Fitting a nanobody to the surface of TrbM

The patch of TrbM covered by this nanobody includes a helix, the loop that follows it, and a second loop running into a later helix. It offers a mix of nonpolar side chains, charged groups and exposed backbone. All structures and outcomes here came from computation, and none from an assay.

The target, TrbM from Gammaproteobacteria: MKKTLLSTAFLCITASVSVPAQADNACKVVICLFGKMTGTSGGAGCHSAEKQFFSLNAFKKREHFNPAKTFALRQAFLGECIEADPATVSQVLSQFGRIRG

The starting nanobody: QVQLVESGGGLVQAGDSLRLSCAASGRTISTDNMGWFRQALGKEREFVAVIIARGGRIYYTDSVKGRFTISRDNAKNTVYLQMNSLKPEDTAVYYCARLNIFARGGISPGPESVYWGQGTQVTVSS

Computed backbone of the complex, before any changes:
Amino acid sequence: MKKTLLSTAFLCITASVSVPAQADNACKVVICLFGKMTGTSGGAGCHSAEKQFFSLNAFKKREHFNPAKTFALRQAFLGECIEADPATVSQVLSQFGRIRG
Amino acid sequence: QVQLVESGGGLVQAGDSLRLSCAASGRTISTDNMGWFRQALGKEREFVAVIIARGGRIYYTDSVKGRFTISRDNAKNTVYLQMNSLKPEDTAVYYCARLNIFARGGISPGPESVYWGQGTQVTVSS
């Protein structure tokens, strides 16, 4: 009876499942936000990418917005775009990484 | 200093196809990140398609996915945008661009992060 020690191997800790769609989304966000920052691209085709990025918000206890953790979340997200120039990602994060979405 | 010249625009009917070409000179673009952008009258310029030199990955804005195809012909130093199933909403000036926003040998983007062509008008009538 006592098989409660079901190793959760079936649970398949999916933490390492980096789907290509996730990486594709991050690179779209880099394209869109860099354009927004420089005034060179944007528009309706970028609304979903911007919404995804700005939906990444972290909060302190009792729902106080946490800019530093928000920056870390967004940095991790943009880091999934391995093709992006680190300087470009840094510029995007400098402008948009701490702003409550 | 790259010079980018777009061609292939014109007036077409909804449902038609067009192929835009972007001929580059002054620089070989085989190792460059290249893209197509468009600007409709009274609207912001928006990204349409990007092809990354490293890995050859391609990204499309949502409204054109499945209808448009970006490609590169390195022998001709040319980037193409095949536009199928055109809609009136696709009416815009289309710009070819060289993008310095993606890694290329570890060199950071300079003050000119995007180099633009002159643009070609695409008009889709209903």

Residues are numbered sequentially along each chain, without an antibody numbering scheme. The starting nanobody could not be placed reliably on TrbM, and it served as the first running best.

With Arg57Ala/Glu112Pro introduced in the first trial, predicted affinity rose. A defined pose emerged, with Pro112 in the binder's CDR3 loop against target residues Phe34, Ala87, Thr88 and Gln91. Ala57, in CDR2, made no lasting contact. Proline's nonpolar ring probably suited that patch better than charged glutamate, though neither mutation was tested alone. Both were carried forward.

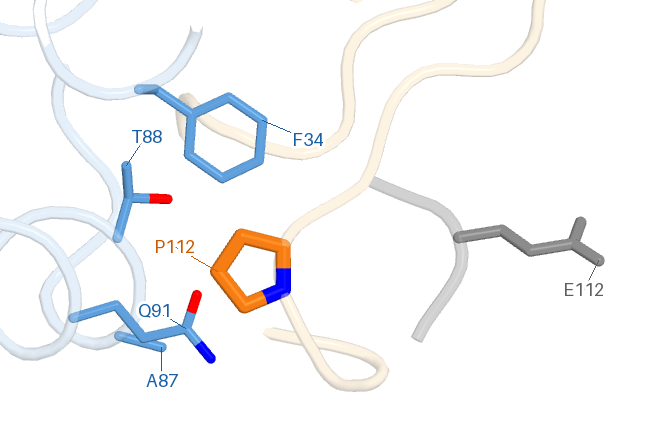
Glu112Pro with the old binder laid onto the new pose, showing the old side chain in gray, the new in orange, and target Phe34, Ala87, Thr88 and Gln91 in blue. In every panel, a dashed line is a polar contact in that particular model; the text goes by what most predictions agree on, which may be fewer bonds.

Adding Phe102Met was predicted to make binding much weaker. In CDR3, Phe102 had rested against the target's Ile31, Glu83 and Ala84, and with methionine the pose became uncertain. A flexible chain was apparently a poor substitute for the flat ring.

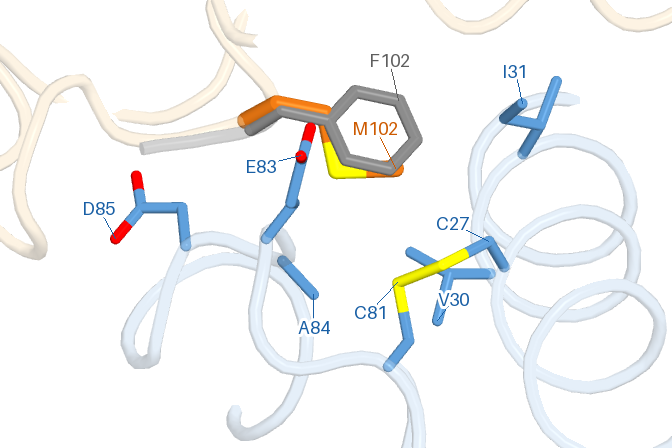
Phe102Met near target Ile31, Glu83 and Ala84.

In silico, the Val50Trp variant's affinity fell far below the running best. Val50, in CDR2, had touched the target's Ile31. No reliable pose remained, suggesting that tryptophan was too bulky for this contact.

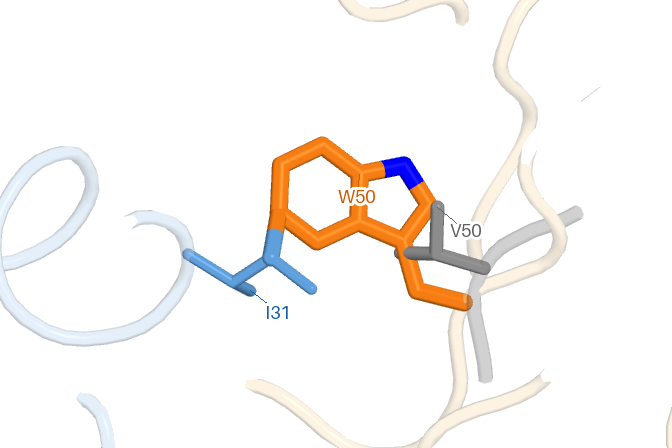
Val50Trp beside target Ile31.

When Ile101Phe/Ser113Gly went into CDR3, computed affinity fell. Ile101 had nestled against target Ile31, Phe34 and Thr88 while its backbone hydrogen-bonded to Asp85 and Thr88. Ser113 had only grazed Phe34. The variant could not be placed with confidence, perhaps because the ring fitted poorly or glycine loosened the loop.

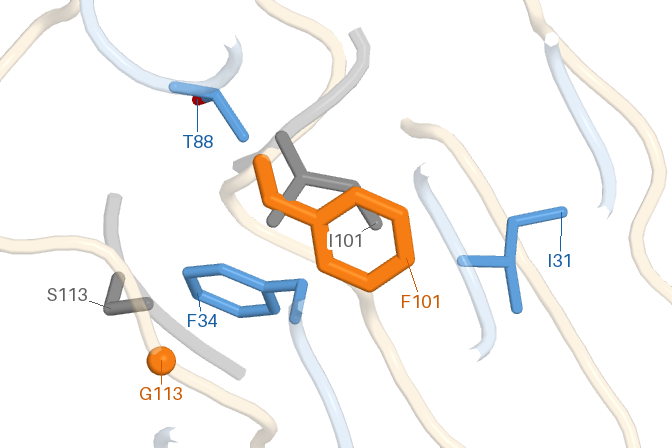
Ile101Phe/Ser113Gly with target Ile31, Phe34 and Thr88.

The prediction for Phe102Tyr/Ala103Val/Ser108Phe was much weaker binding, with no dependable pose. Besides altering the ring at 102, these CDR3 mutations added bulk where Ala103 paired backbones with target Glu83, and removed Ser108's hydrogen bond to target Asp85. Any of the three could have been responsible.

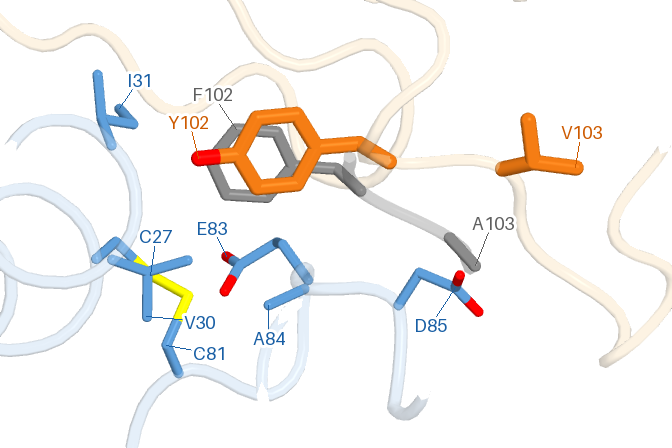
Phe102Tyr/Ala103Val near target Ile31, Glu83, Ala84 and Asp85.

With Phe102Trp introduced alone, predicted affinity dropped sharply. Phenylalanine's fit against target Ile31, Glu83 and Ala84 gave way to an uncertain pose. Tryptophan is also aromatic, so size and shape seemed to matter here.

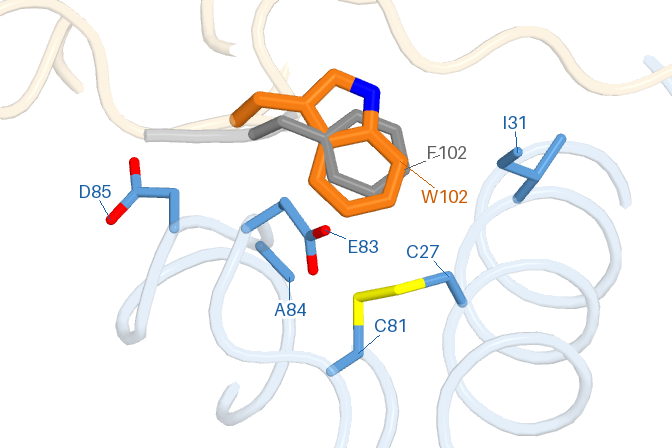
Phe102Trp near target Cys27, Ile31, Glu83 and Ala84.

Adding Tyr59Val was predicted to make binding much tighter. In CDR2, tyrosine had touched target Cys27 and Ile31, whereas valine met Lys28 and Ile31. The binder's framework adjusted too: Phe37 reached target Ser41 and Glu44 hydrogen-bonded to the backbone of target Gly43, while Trp116 left target Thr40. A compact nonpolar side chain may have let the nanobody settle more snugly. This became the running best.

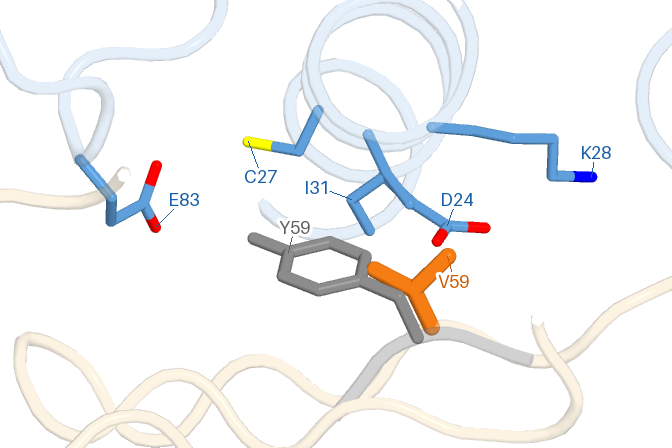
Tyr59Val with target Cys27, Lys28 and Ile31.

In silico, the Val50Glu variant's affinity declined steeply, and its pose was unresolved. Replacing valine would put a charge against the target's nonpolar Ile31, probably at a high cost in shedding water. Together with the tryptophan result, this suggested a need for something both small and hydrophobic.

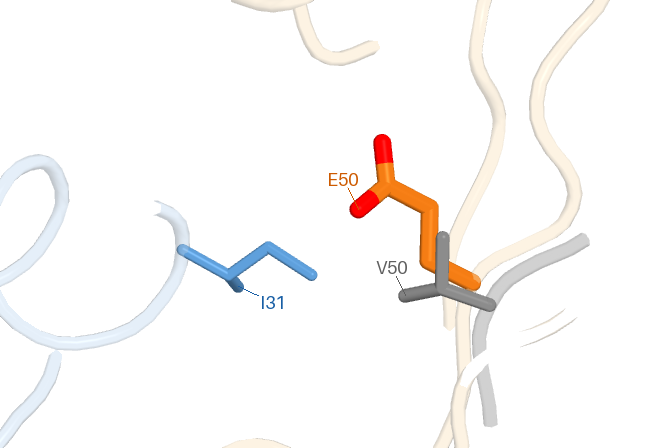
Val50Glu beside target Ile31.

When Val59Ser went into the binder, computed affinity fell a long way and no clear pose survived. Serine lacks the methyl groups that valine had set against target Lys28 and Ile31, so valine's advantage over tyrosine probably involved more than being smaller.

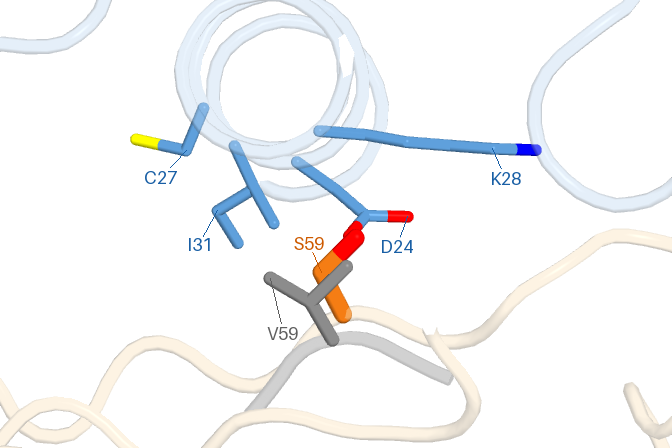
Val59Ser with target Asp24, Cys27, Lys28 and Ile31.

The prediction for Ile101Leu was far weaker binding. Leucine kept the contact with target Phe34 and the backbone hydrogen bond to Thr88, but lost the packing against Ile31 and Thr88 and the backbone pairing with Asp85. Framework hydrogen bonds to target Thr40 and Gly43 also went, although one to Ser48 appeared. Simply moving a side-chain branch seemed enough to unsettle the loop.

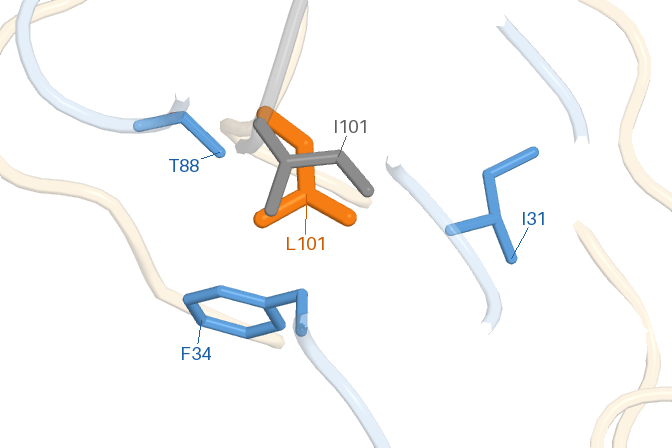
Ile101Leu with target Ile31, Phe34 and Thr88.

With Arg54Phe/Pro112Met introduced, predicted affinity fell sharply. In CDR2, Arg54 had brushed target Glu83, and phenylalanine found no steady partner. Met112 kept three of proline's contacts but lost target Ala87, while framework residues Phe37 and Glu44 let go of target Ser41 and Gly43. Losing proline's rigidity may have hurt, but the two mutations were not separated.

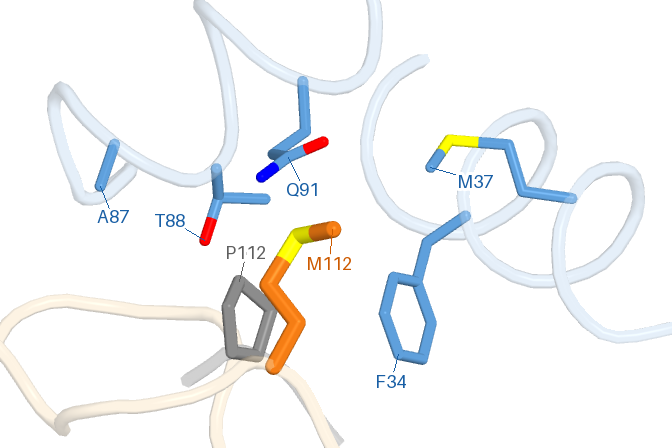
Pro112Met with target Phe34, Ala87, Thr88 and Gln91.

Adding Phe102Trp/Val114Ile to CDR3 was expected to make binding much weaker. Phe102 had by now been touching target Cys27, Ile31, Cys81 and Glu83, but tryptophan reached only the loop residues Glu83, Ala84 and Asp85. Binder position 114 moved from target Phe34 to Thr40, and the framework contacts rearranged. Withdrawal from the helix's nonpolar residues was a plausible cause.

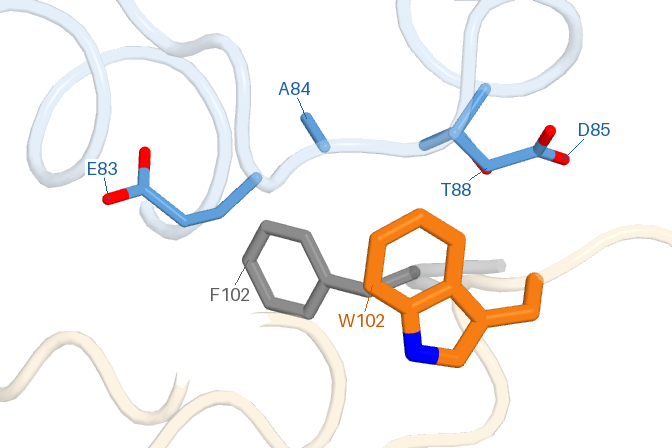
Phe102Trp with target Glu83, Ala84, Asp85 and Thr88, the old binder laid onto the new pose.

In silico, the Ile58Thr/Ala103Lys/Gly105Pro variant's affinity improved greatly over the running best. Lys103 kept alanine's backbone pairing with target Glu83, added a hydrogen bond to the backbone of Ile82, and lay along Glu83, Ala84 and Pro86. Lysine's long stem and positive tip plausibly suited this acidic loop. Thr58 in CDR2 grazed target Asp24, where isoleucine had made no steady contact. Position 105 in CDR3 had no regular partner before or after, though proline may have stiffened the loop.

Elsewhere, the binder's Lys65 gained a salt bridge to target Asp24, Pro109 met target Pro86, and the Gly110 backbone bonded to target Asp85, while Pro112 lost target Ala87. No single mutation could take the credit, and all three joined the running best.

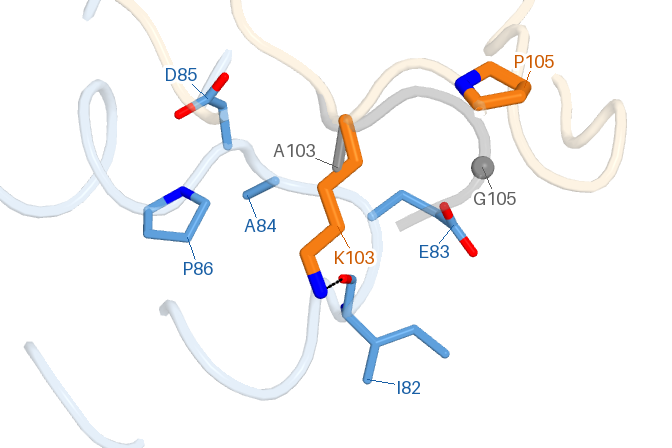
Ala103Lys/Gly105Pro with target Ile82 through Pro86.

When Gly56Asp/Ala57Glu/Leu99Gln went in, computed affinity plunged and the pose became unreliable. In CDR2, Gly56 had lacked a steady contact and Ala57 had just skimmed target Val19. In CDR3, Leu99 had leaned on target Phe34. Polar glutamine may have spoiled that contact, or the two new negative charges may have been unwelcome near acidic target residues.

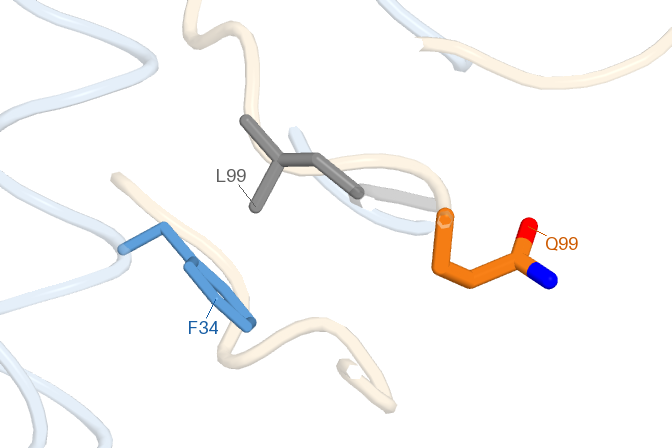
Leu99Gln beside target Phe34, the variant laid onto the earlier design's pose.

The prediction for Leu99Tyr/Phe102Leu/Pro112Leu was much weaker binding. Position 99 switched from target Phe34 to Ile31, Leu102 retained only target Ala84, and Leu112 lost target Thr88. The framework's Arg45 also gave up its hydrogen bonds to target Thr40 and Gly42, though new bonds formed elsewhere. Hydrophobic character alone apparently could not preserve the fit of CDR3.

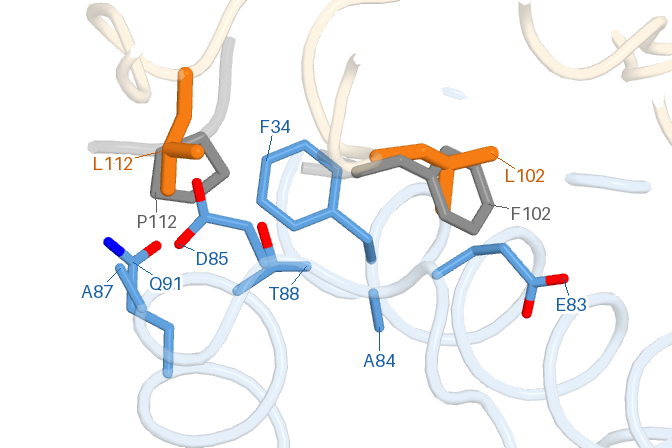
Phe102Leu/Pro112Leu near target Phe34, Ala84, Thr88 and Gln91.

With Ile101Asp/Lys103His/Val114Phe introduced, predicted affinity fell heavily and the pose shifted. Asp101 lost isoleucine's packing and backbone hydrogen bonds, merely brushing target Phe34 and Gln91. His103 left the acidic loop and only grazed target Gln91. Phe114 spread from target Phe34 onto Gly35, Thr38 and Thr40. A charge in the nonpolar site at 101 was a likely problem, though it was not tested alone.

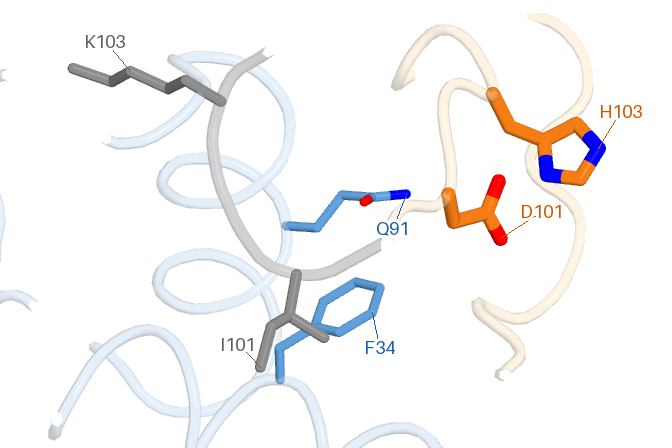
Ile101Asp/Lys103His with target Phe34 and Gln91, the old binder laid onto the new pose.

The best design overall came from the thirteenth trial and carried Arg57Ala/Ile58Thr/Tyr59Val/Ala103Lys/Gly105Pro/Glu112Pro. It had a confidently modelled interface and was predicted to bind far better than the starting nanobody.

Its sequence: QVQLVESGGGLVQAGDSLRLSCAASGRTISTDNMGWFRQALGKEREFVAVIIARGGATVYTDSVKGRFTISRDNAKNTVYLQMNSLKPEDTAVYYCARLNIFKRPGISPGPPSVYWGQGTQVTVSS

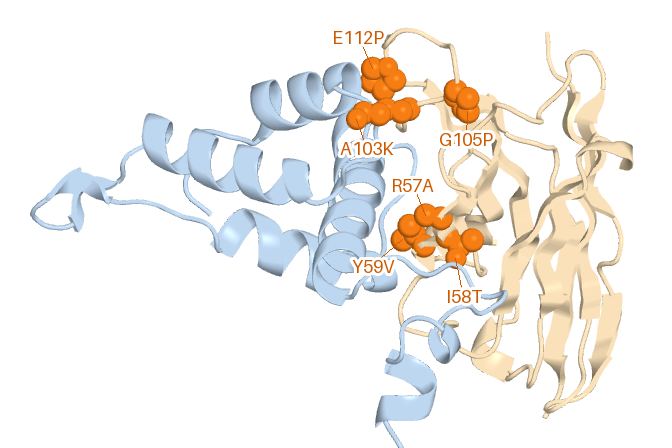
The final complex, with TrbM in pale blue, the nanobody in pale orange and side chains that differ from the start as orange spheres.

The predictions favored closely fitted nonpolar side chains around the target's Ile31 and Phe34. On the binder, that meant compact valines at 50 and 59, isoleucine at 101 and phenylalanine at 102, each backed by single mutations. Leu99, Pro112 and Val114 also covered Phe34, though they were varied only in combinations.

Around that core, the favored design paired the backbones of Ile101 and Lys103 with the target's acidic loop and laid the long lysine side chain along it. Framework residues 44 to 46 hydrogen-bonded to the target backbone between Thr40 and Gly45, Phe47 rested on the helix, and Asp62 and Lys65 formed salt bridges with target Lys28 and Asp24. The predictions argued against bulk or charge at binder position 50, a large ring or small polar group at 59, and even conservative swaps at 101 and 102.